The binder, an antibody Fv, covers a patch of a minor capsid protein from Bacillota that runs from an N-terminal loop and short helix onto neighbouring strands. Lysines and arginines dot this surface, among glutamates and nonpolar side chains. Structures and outcomes here are computed, and every statement about binding rests on a prediction, not a measurement.

Target sequence: MIKPIPKRLLPHNCTYKEYLGNTGEGDEWGADTPLKFVKVEEKTQLKVTSNGREIVGNARLFYDLTNSSGLSDKPVQNSKIIFKDREYRVVDTDVLCGEEDNPHHYEVMLK

Starting binder: VH: DVQLQESGPGLVKPSQSLSLTCSVTGYSHQHLILYNWIRQFPGNKLEWMGYISNDGDILYNPSLKNRVSITRDTSKNQFFLKLNSVTAEDTARYYCTREHYYIEYWGQGTLVTVSA VL: DIVMTQSQKFMSTSVGDRVSITCKASQNVEDYVAWYQQKPGQSPKLLIYSASDRHTGVPDRFTGSGSGTDFTLTINNMKSEDLADYFCQQSYSVPLTFGAGTKLELK

A model of the two together, with the target as the first chain:
């Protein structure tokens, strides 16, 4: 028995901007699309580079197909997610299925 | 399997702070995890005090009027409760719990008595 | 705050009986209700989540039902080990709230 992710576990809102591709004048992104009732799990890492210590962020966004809203389809690679004051790019999206291979939720990997 | 164990002083004087530790054992890489503090008063009434998530989001019961703070040490798989300005009405058995969609795991609880 | 009301504080029962414990929420909580069993000196133990789903290892004589505001925990073929306190709890919204409990006692 596979239940939707409860809304109480989806306390976040963010903005999605779909990647539209490169038109010869650089990359283009679509309009601001509000996403509601999602969970963004942020992970901050420190990396040592030639310029000293730099903060690198990774995140995972949980989007429940029943309880979240805003997406019409699976997020497109290289799309933008704006959460709080941070901008992320979609690396990949896993589609987790429930019964009979019906999609249940997305797990969206962000960099 | 996941296990939780509360620890801390069993006796606290009025107006001081109550501090408890929850130690979590059992390896898990699950997401969407909440760690709650829940207390049970004499007479069995249960009160949710707040949570900290596996990724550091925190939410408190407003009834505690900002007396409560919950923190964590991820390197030790521990999270902590601090309750300030305690009175005898804070005497209770304090539980830490682990929630994934629902509260599945409870610690054994630790009794804290507030007495002069 | 959502108030969870268990109107029966005590219930007298006998081994073999069918026992129904009720819980009423002060507003719609959909199916975000859990039931716990607590025996003296022990921590609460999850029996039912999502109003009707049995937790792993819970005997099938325990059933949960209801949605919205009215919820019931039913114990079919009551056994002596089922004498305990029973609590309902909503997780629809914070703060999470519990019923005051129902104690099952032998007649």
């Amino acid at each position: 028995m596979i239940k939707p992710i409860p809304k109480r576990l989806l306390p976040h809102n963010c903005t999605y901007k779909e990647y539209l591709g490169n038109t010869g004048e650089g990359d283009e992104w679509g309009a601001d699309t509000p996403l509601k009732f999602v969970k963004v799990e942020e992970k901050t890492q420190l990396k040592v580079t030639s310029n000293g210590r730099e903060i690198v962020g990774n995140a995972r966004l949980f989007y429940d197909l029943t309880n979240s809203s805003g997406l019409s389809d699976k997020p497109v690679q290289n799309s933008k997610i704006i959460f709080k004051d941070r901008e992320y790019r979609v690396v990949d999206t896993d589609v987790l299925c429930g019964e009979e291979d019906n999609p249940h939720h997305y797990e969206v990997m962000l960099k | 399997d996941v296990q939780l164990q509360e620890s801390g002083p069993g006796l606290v004087k009025p107006s001081q702070s109550l501090s408890l530790t929850c130690s979590v054992t059992g390896y898990s890489h699950q997401h969407l995890i909440l760690y709650n503090w829940i207390r049970q008063f004499p007479g069995n009434k249960l009160e949710w005090m707040g949570y900290i998530s596996n990724d550091g989001d925190i939410l408190y019961n407003p009834s505690l009027k900002n007396r409560v703070s919950i923190t964590r040490d991820t390197s030790k798989n521990q999270f902590f409760l601090k309750l300030n300005s305690v009175t005898a009405e804070d005497t209770a058995r304090y539980y830490c719990t682990r929630e994934h969609y629902y509260i599945e795991y409870w610690g054994q609880g630790t009794l804290v008595t507030v007495s002069a | 705050d959502i108030v969870m009301t268990q109107s029966q504080k005590f219930m007298s029962t006998s081994v073999g009986d069918r026992v129904s414990i009720t819980c009423k929420a002060s507003q719609n909580v959909e199916d975000y209700v859990a039931w716990y069993q607590q025996k003296p000196g022990q921590s609460p133990k999850l029996l039912i989540y999502s109003a009707s789903d049995r937790h792993t290892g819970v005997p099938d004589r325990f059933t949960g039902s209801g949605s919205g505001t009215d919820f019931t925990l039913t114990i079919n073929n009551m056994k002596s080990e089922d004498l305990a306190d029973y609590f309902c709890q909503q997780s629809y919204s914070v703060p999470l709230t519990f019923g005051a409990g129902t104690k099952l006692e032998l007649k």

Binder residues carry H: or L: for the heavy or light chain, each numbered sequentially; target residues have no prefix. Each mutant is made from, and compared with, the best design so far, called the template.

## H:H31->Y

H:H31 in CDR-H1 hydrogen-bonds to E41 and rests against E41, R60 and F62. With H:H31->Y, predicted binding is sharply down on the template. Tyrosine keeps only the contact with F62. Its longer side chain probably cannot offer a donor where the compact imidazole meets E41.

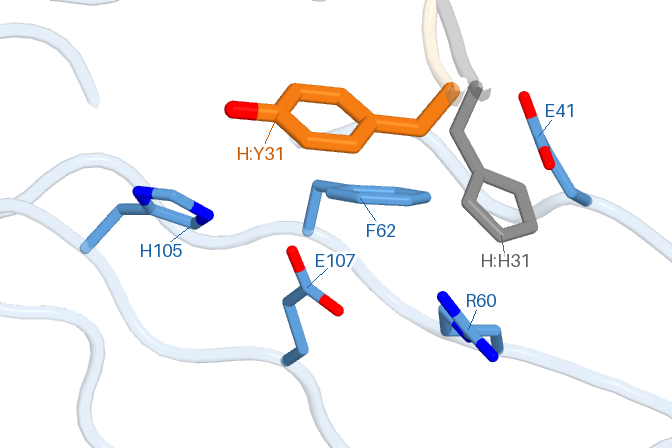
H:H31->Y with E41, R60 and F62, showing, as in all close-ups, the old side chain in gray, the new in orange and target residues in blue. Here and below, any dashes link polar atoms that lie close in one sampled model; only those that persist from model to model count as bonds in the text.

## H:Y51->K

H:Y51 in CDR-H2 only grazes R8. With H:Y51->K, the predicted affinity falls steeply. The model cannot place the lysine with confidence, so any reason is tentative, but a positive charge near R8 is plausibly unwelcome.

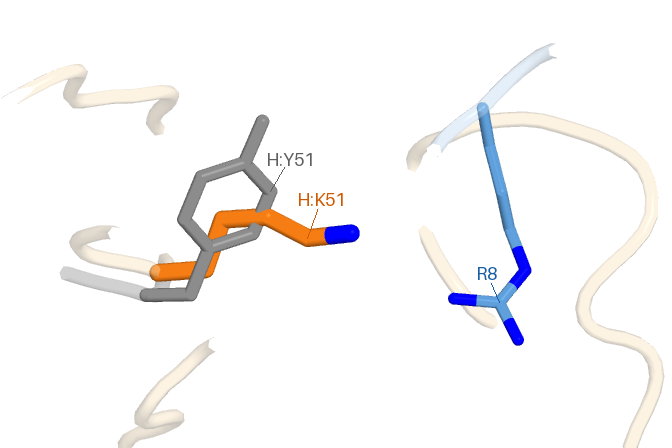
H:Y51->K beside R8.

## H:E104->M

H:E104 in CDR-H3 has no lasting contact with the target. In the prediction, H:E104->M seems to help binding, and this mutant becomes the template. Methionine also stays clear of the target, but contacts shift elsewhere. R8 gains a hydrogen bond from H:N36 and packing from H:L34 and H:E99, while losing its bond to the L:S91 backbone. The L:D31 salt bridge to K3 and the H:Y101 contact with L9 also go. The benefit is presumably indirect, perhaps from R8 settling against the heavy chain.

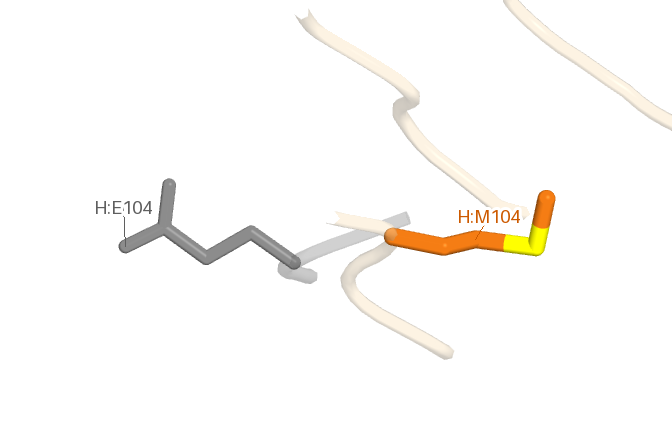
H:E104->M, with no target residue near enough to draw.

## H:Y102->V

H:Y102 in CDR-H3 lies against K3 and P6 and hydrogen-bonds to the P4 backbone. Swap in H:Y102->V and the model yields a weaker binder. Valine retains only P6, probably because it lacks the reach and the hydroxyl of tyrosine. R8 also trades its newly gained heavy-chain contacts for L:S91 and L:V94.

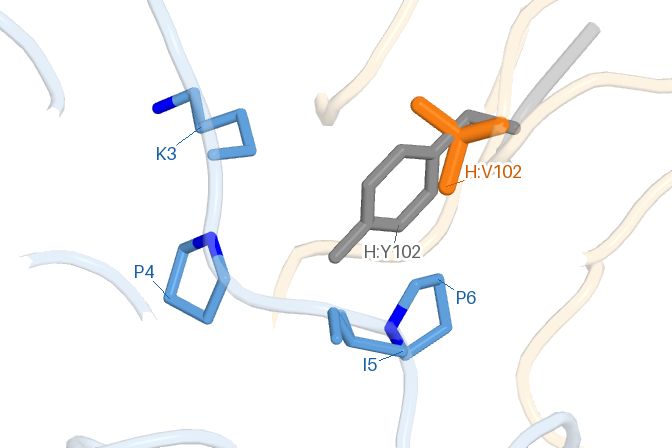
H:Y102->V with K3, P4, I5 and P6.

## L:L96->V

L:L96 in CDR-L3 leans on R8. For L:L96->V, computed binding is level with the template. The shorter valine hardly reaches R8, which suggests that the leucine contact contributes little.

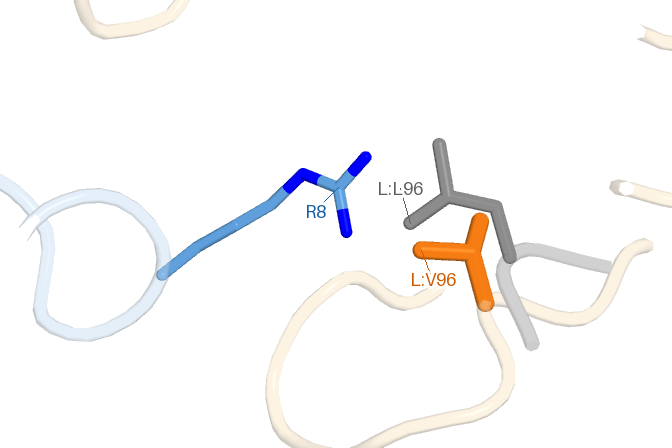
L:L96->V beside R8.

## L:L96->E

Here the same leucine against R8 gives way to an acid. With L:L96->E, the predicted affinity stays about where it was. Glutamate does form a salt bridge with R8, but the cost of stripping water from the charge may cancel the gain.

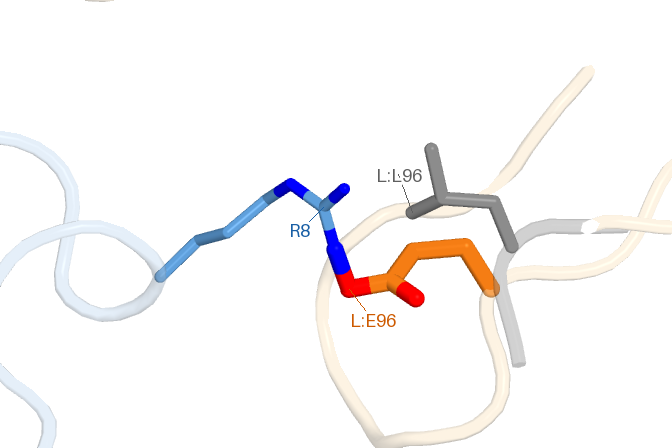
L:L96->E beside R8.

## L:S50->N

L:S50 in CDR-L2 brushes K3. In the model, L:S50->N appears to hurt binding. Asparagine touches K3 just as lightly, but L:Y32 loses its hydrogen bond to the K7 backbone. The larger side chain may nudge that tyrosine out of place.

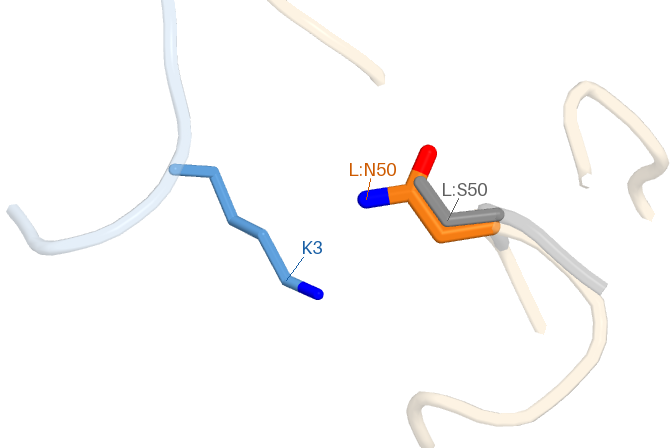
L:S50->N beside K3.

## L:S93->D

L:S93 in CDR-L3 makes no consistent contact with the target. Swap in L:S93->D and the design is expected to bind much like the template. Aspartate finds no partner either, so a negative charge merely facing a basic surface seems to add little.

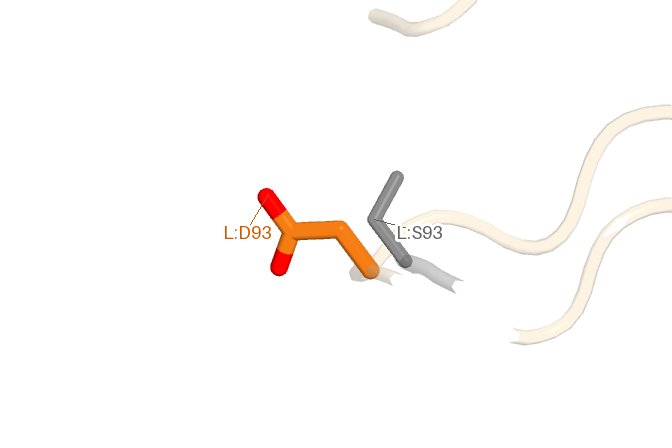
L:S93->D, with no target residue within drawing range.

## H:L34->M, H:Y51->A, L:Y32->I and L:S91->N

H:L34 in CDR-H1 packs against R8 and L9, while H:Y51 and L:S91 skim R8. L:Y32 in CDR-L1 rests on P6 and bonds to the K7 backbone. With these substitutions together, predicted binding is down on the template.

H:M34 keeps only L9, and H:A51 and L:I32 lose touch with the target. R8 gains a hydrogen bond from L:N91 and packing from L:V94, but loses the H:N36 bond and H:E99 packing. Removing the tyrosines may outweigh the gains, though no substitution can be singled out.

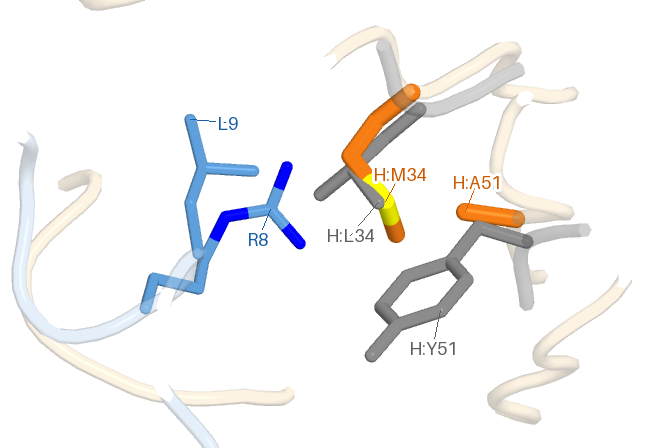
H:L34->M and H:Y51->A with R8 and L9.

## L:P95->V

L:P95 in CDR-L3 does not engage the target steadily. With L:P95->V, the computed affinity rises, and the mutant is adopted as the template. Valine itself scarcely meets R8, but the backbone of neighbouring L:V94 now hydrogen-bonds to it. Removing the proline ring probably lets the loop turn a carbonyl toward the arginine.

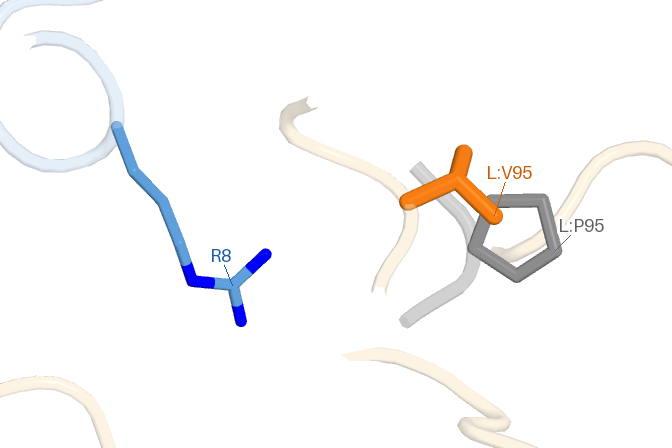
L:P95->V beside R8.

## H:D55->N, H:L59->A, L:D31->S and L:S91->R

H:D55 in CDR-H2 forms a salt bridge with K39 but also presses against the like-charged E41. H:L59 and L:D31 have no stable contacts, and L:S91 grazes R8. In the prediction, the set seems to help binding, and all of it passes into the template.

H:N55 hydrogen-bonds to K39 and still lies against E41, now without the opposing charge. H:A59 and L:S31 stay out of contact, and L:R91 only skims R8. Elsewhere, L:D53 packs against K3 and the L:S93 backbone bonds to R8, which loses packing from H:L34 and H:E99. Relief of repulsion is a plausible explanation, but H:D55->N is not tested alone.

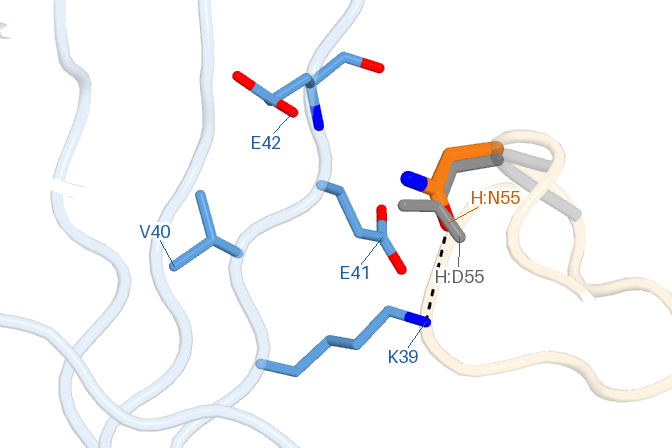
H:D55->N with K39, V40, E41 and E42.

## H:D57->K

H:D57 in CDR-H2 forms a salt bridge with K39. Swap in H:D57->K and the result is predicted to be a far weaker binder. Lysine pairs with E42 instead but comes close to the positive K84, and H:N55 loses its bond to K39. The new ion pair apparently cannot make up for the added repulsion and the loss of K39.

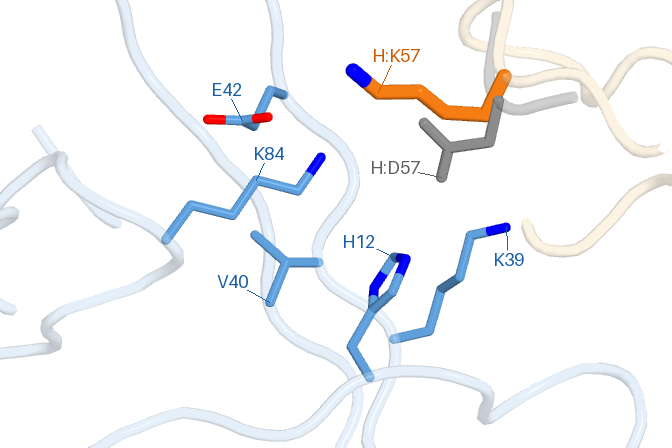
H:D57->K with H12, K39, E42 and K84.

## L:Y49->S

The framework residue L:Y49 lies against K3. For L:Y49->S, modelled binding is essentially unchanged from the template. Serine gives up the contact, which may be dispensable because H:Y102 and L:D53 also hold K3.

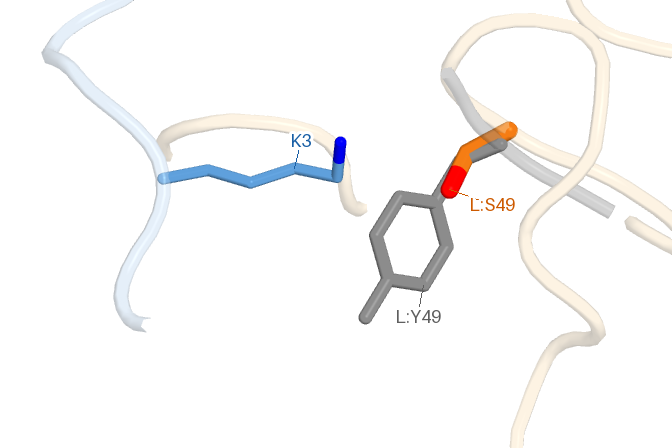
L:Y49->S beside K3.

## L:S93->W

L:S93 now hydrogen-bonds to R8 through its backbone. With L:S93->W, the predicted affinity holds about steady. Tryptophan preserves that bond. As with aspartate earlier, the side chain seems to matter little, probably because it does not engage the target.

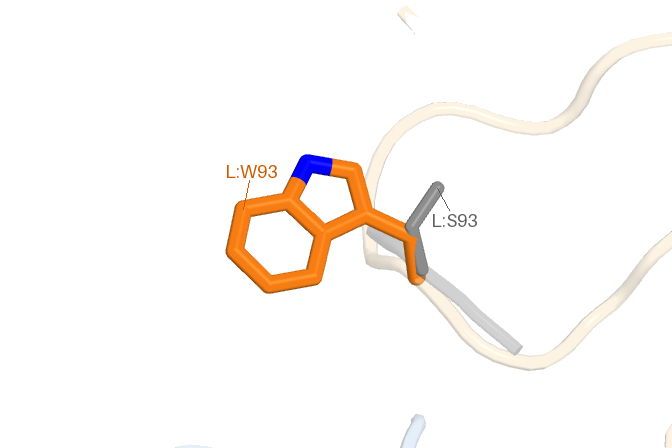
L:S93->W, with no target residue close enough to show.

## L:E30->D

L:E30 in CDR-L1 forms a salt bridge with K7. In the model, L:E30->D looks neutral for binding. The shorter aspartate loses the bridge, suggesting a peripheral ion pair that water readily replaces.

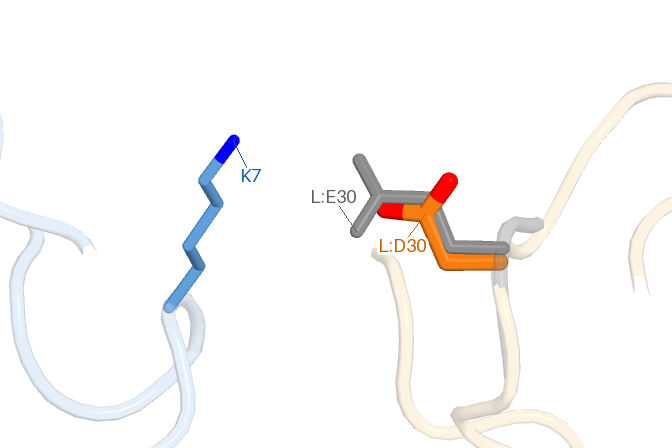
L:E30->D beside K7.

## H:Y101->W, L:Y32->H, L:V94->F and L:L96->Y

H:Y101 in CDR-H3 covers I5 and P6. L:Y32 rests on P6 and K7 and hydrogen-bonds to N67 and the K7 backbone. L:V94 bonds to R8 through its backbone, and L:L96 leans on R8. Swap in the whole set and the model gives a much weaker binder.

H:W101 extends to L9, H104 and H105, L:Y96 adds a hydrogen bond to R8, and H:L34 and H:W48 pack against that arginine. However, L:H32 leaves the target, and the backbone bonds to R8 from light-chain positions 93 and 94 disappear, along with the L:E30 salt bridge and L:D53 packing. The bulkier rings may displace the light chain, but the substitutions cannot be judged separately.

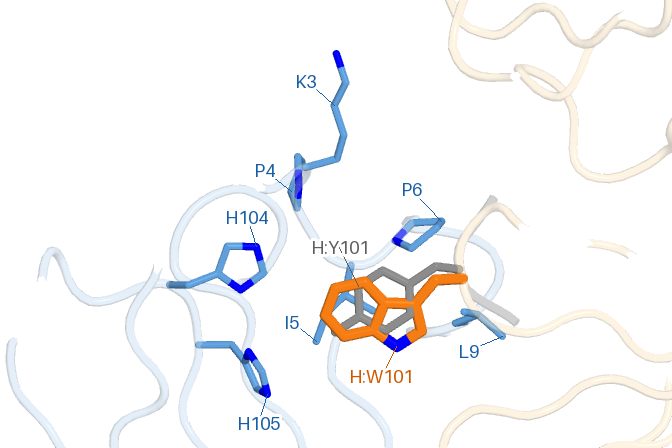
H:Y101->W with I5, P6, L9, H104 and H105.

## The resulting design

The best design carries H:D55->N, H:L59->A, H:E104->M, L:D31->S, L:S91->R and L:P95->V. It is predicted to bind far better than the starting antibody, through a confidently modelled interface.

Final binder: VH: DVQLQESGPGLVKPSQSLSLTCSVTGYSHQHLILYNWIRQFPGNKLEWMGYISNNGDIAYNPSLKNRVSITRDTSKNQFFLKLNSVTAEDTARYYCTREHYYIMYWGQGTLVTVSA VL: DIVMTQSQKFMSTSVGDRVSITCKASQNVESYVAWYQQKPGQSPKLLIYSASDRHTGVPDRFTGSGSGTDFTLTINNMKSEDLADYFCQQRYSVVLTFGAGTKLELK

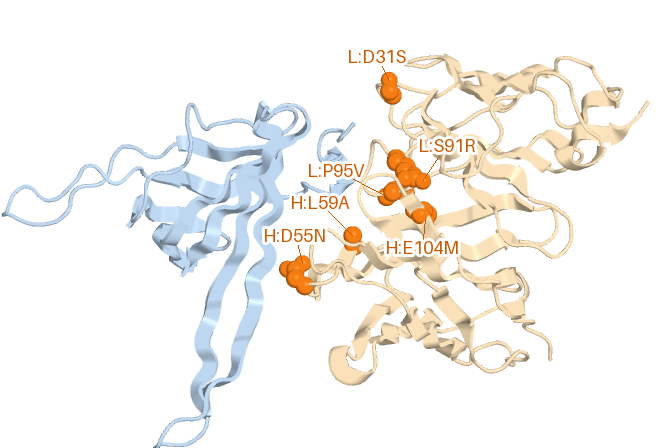
The final complex, with the target in pale blue, the binder in pale orange and side chains that differ from the start as orange spheres.

## What the target asks of a binder

On the strands, the predictions favor histidine at H:31 against E41, R60 and F62, with H:L32 packed alongside, and an acid at H:57 for K39. A neutral amide at H:55 suits the spot between K39 and E41, although that evidence comes from a combined mutant.

Along K3 to K7, they favor tyrosines that both pack and bond to the backbone: H:Y102 and probably L:Y32, with a small residue at L:50. Around R8, they favor H:E99, H:N36 and H:Y51 as partners, and valine over proline at L:95, which seems to make the CDR-L3 backbone available. Methionine is preferred to glutamate at H:104, despite making no direct contact.

The modelled interface tolerates the single substitutions tried at L:30, L:49, L:93 and L:96. It argues against lysine at H:51 or H:57, tyrosine at H:31, and trading backbone hydrogen bonds for added bulk.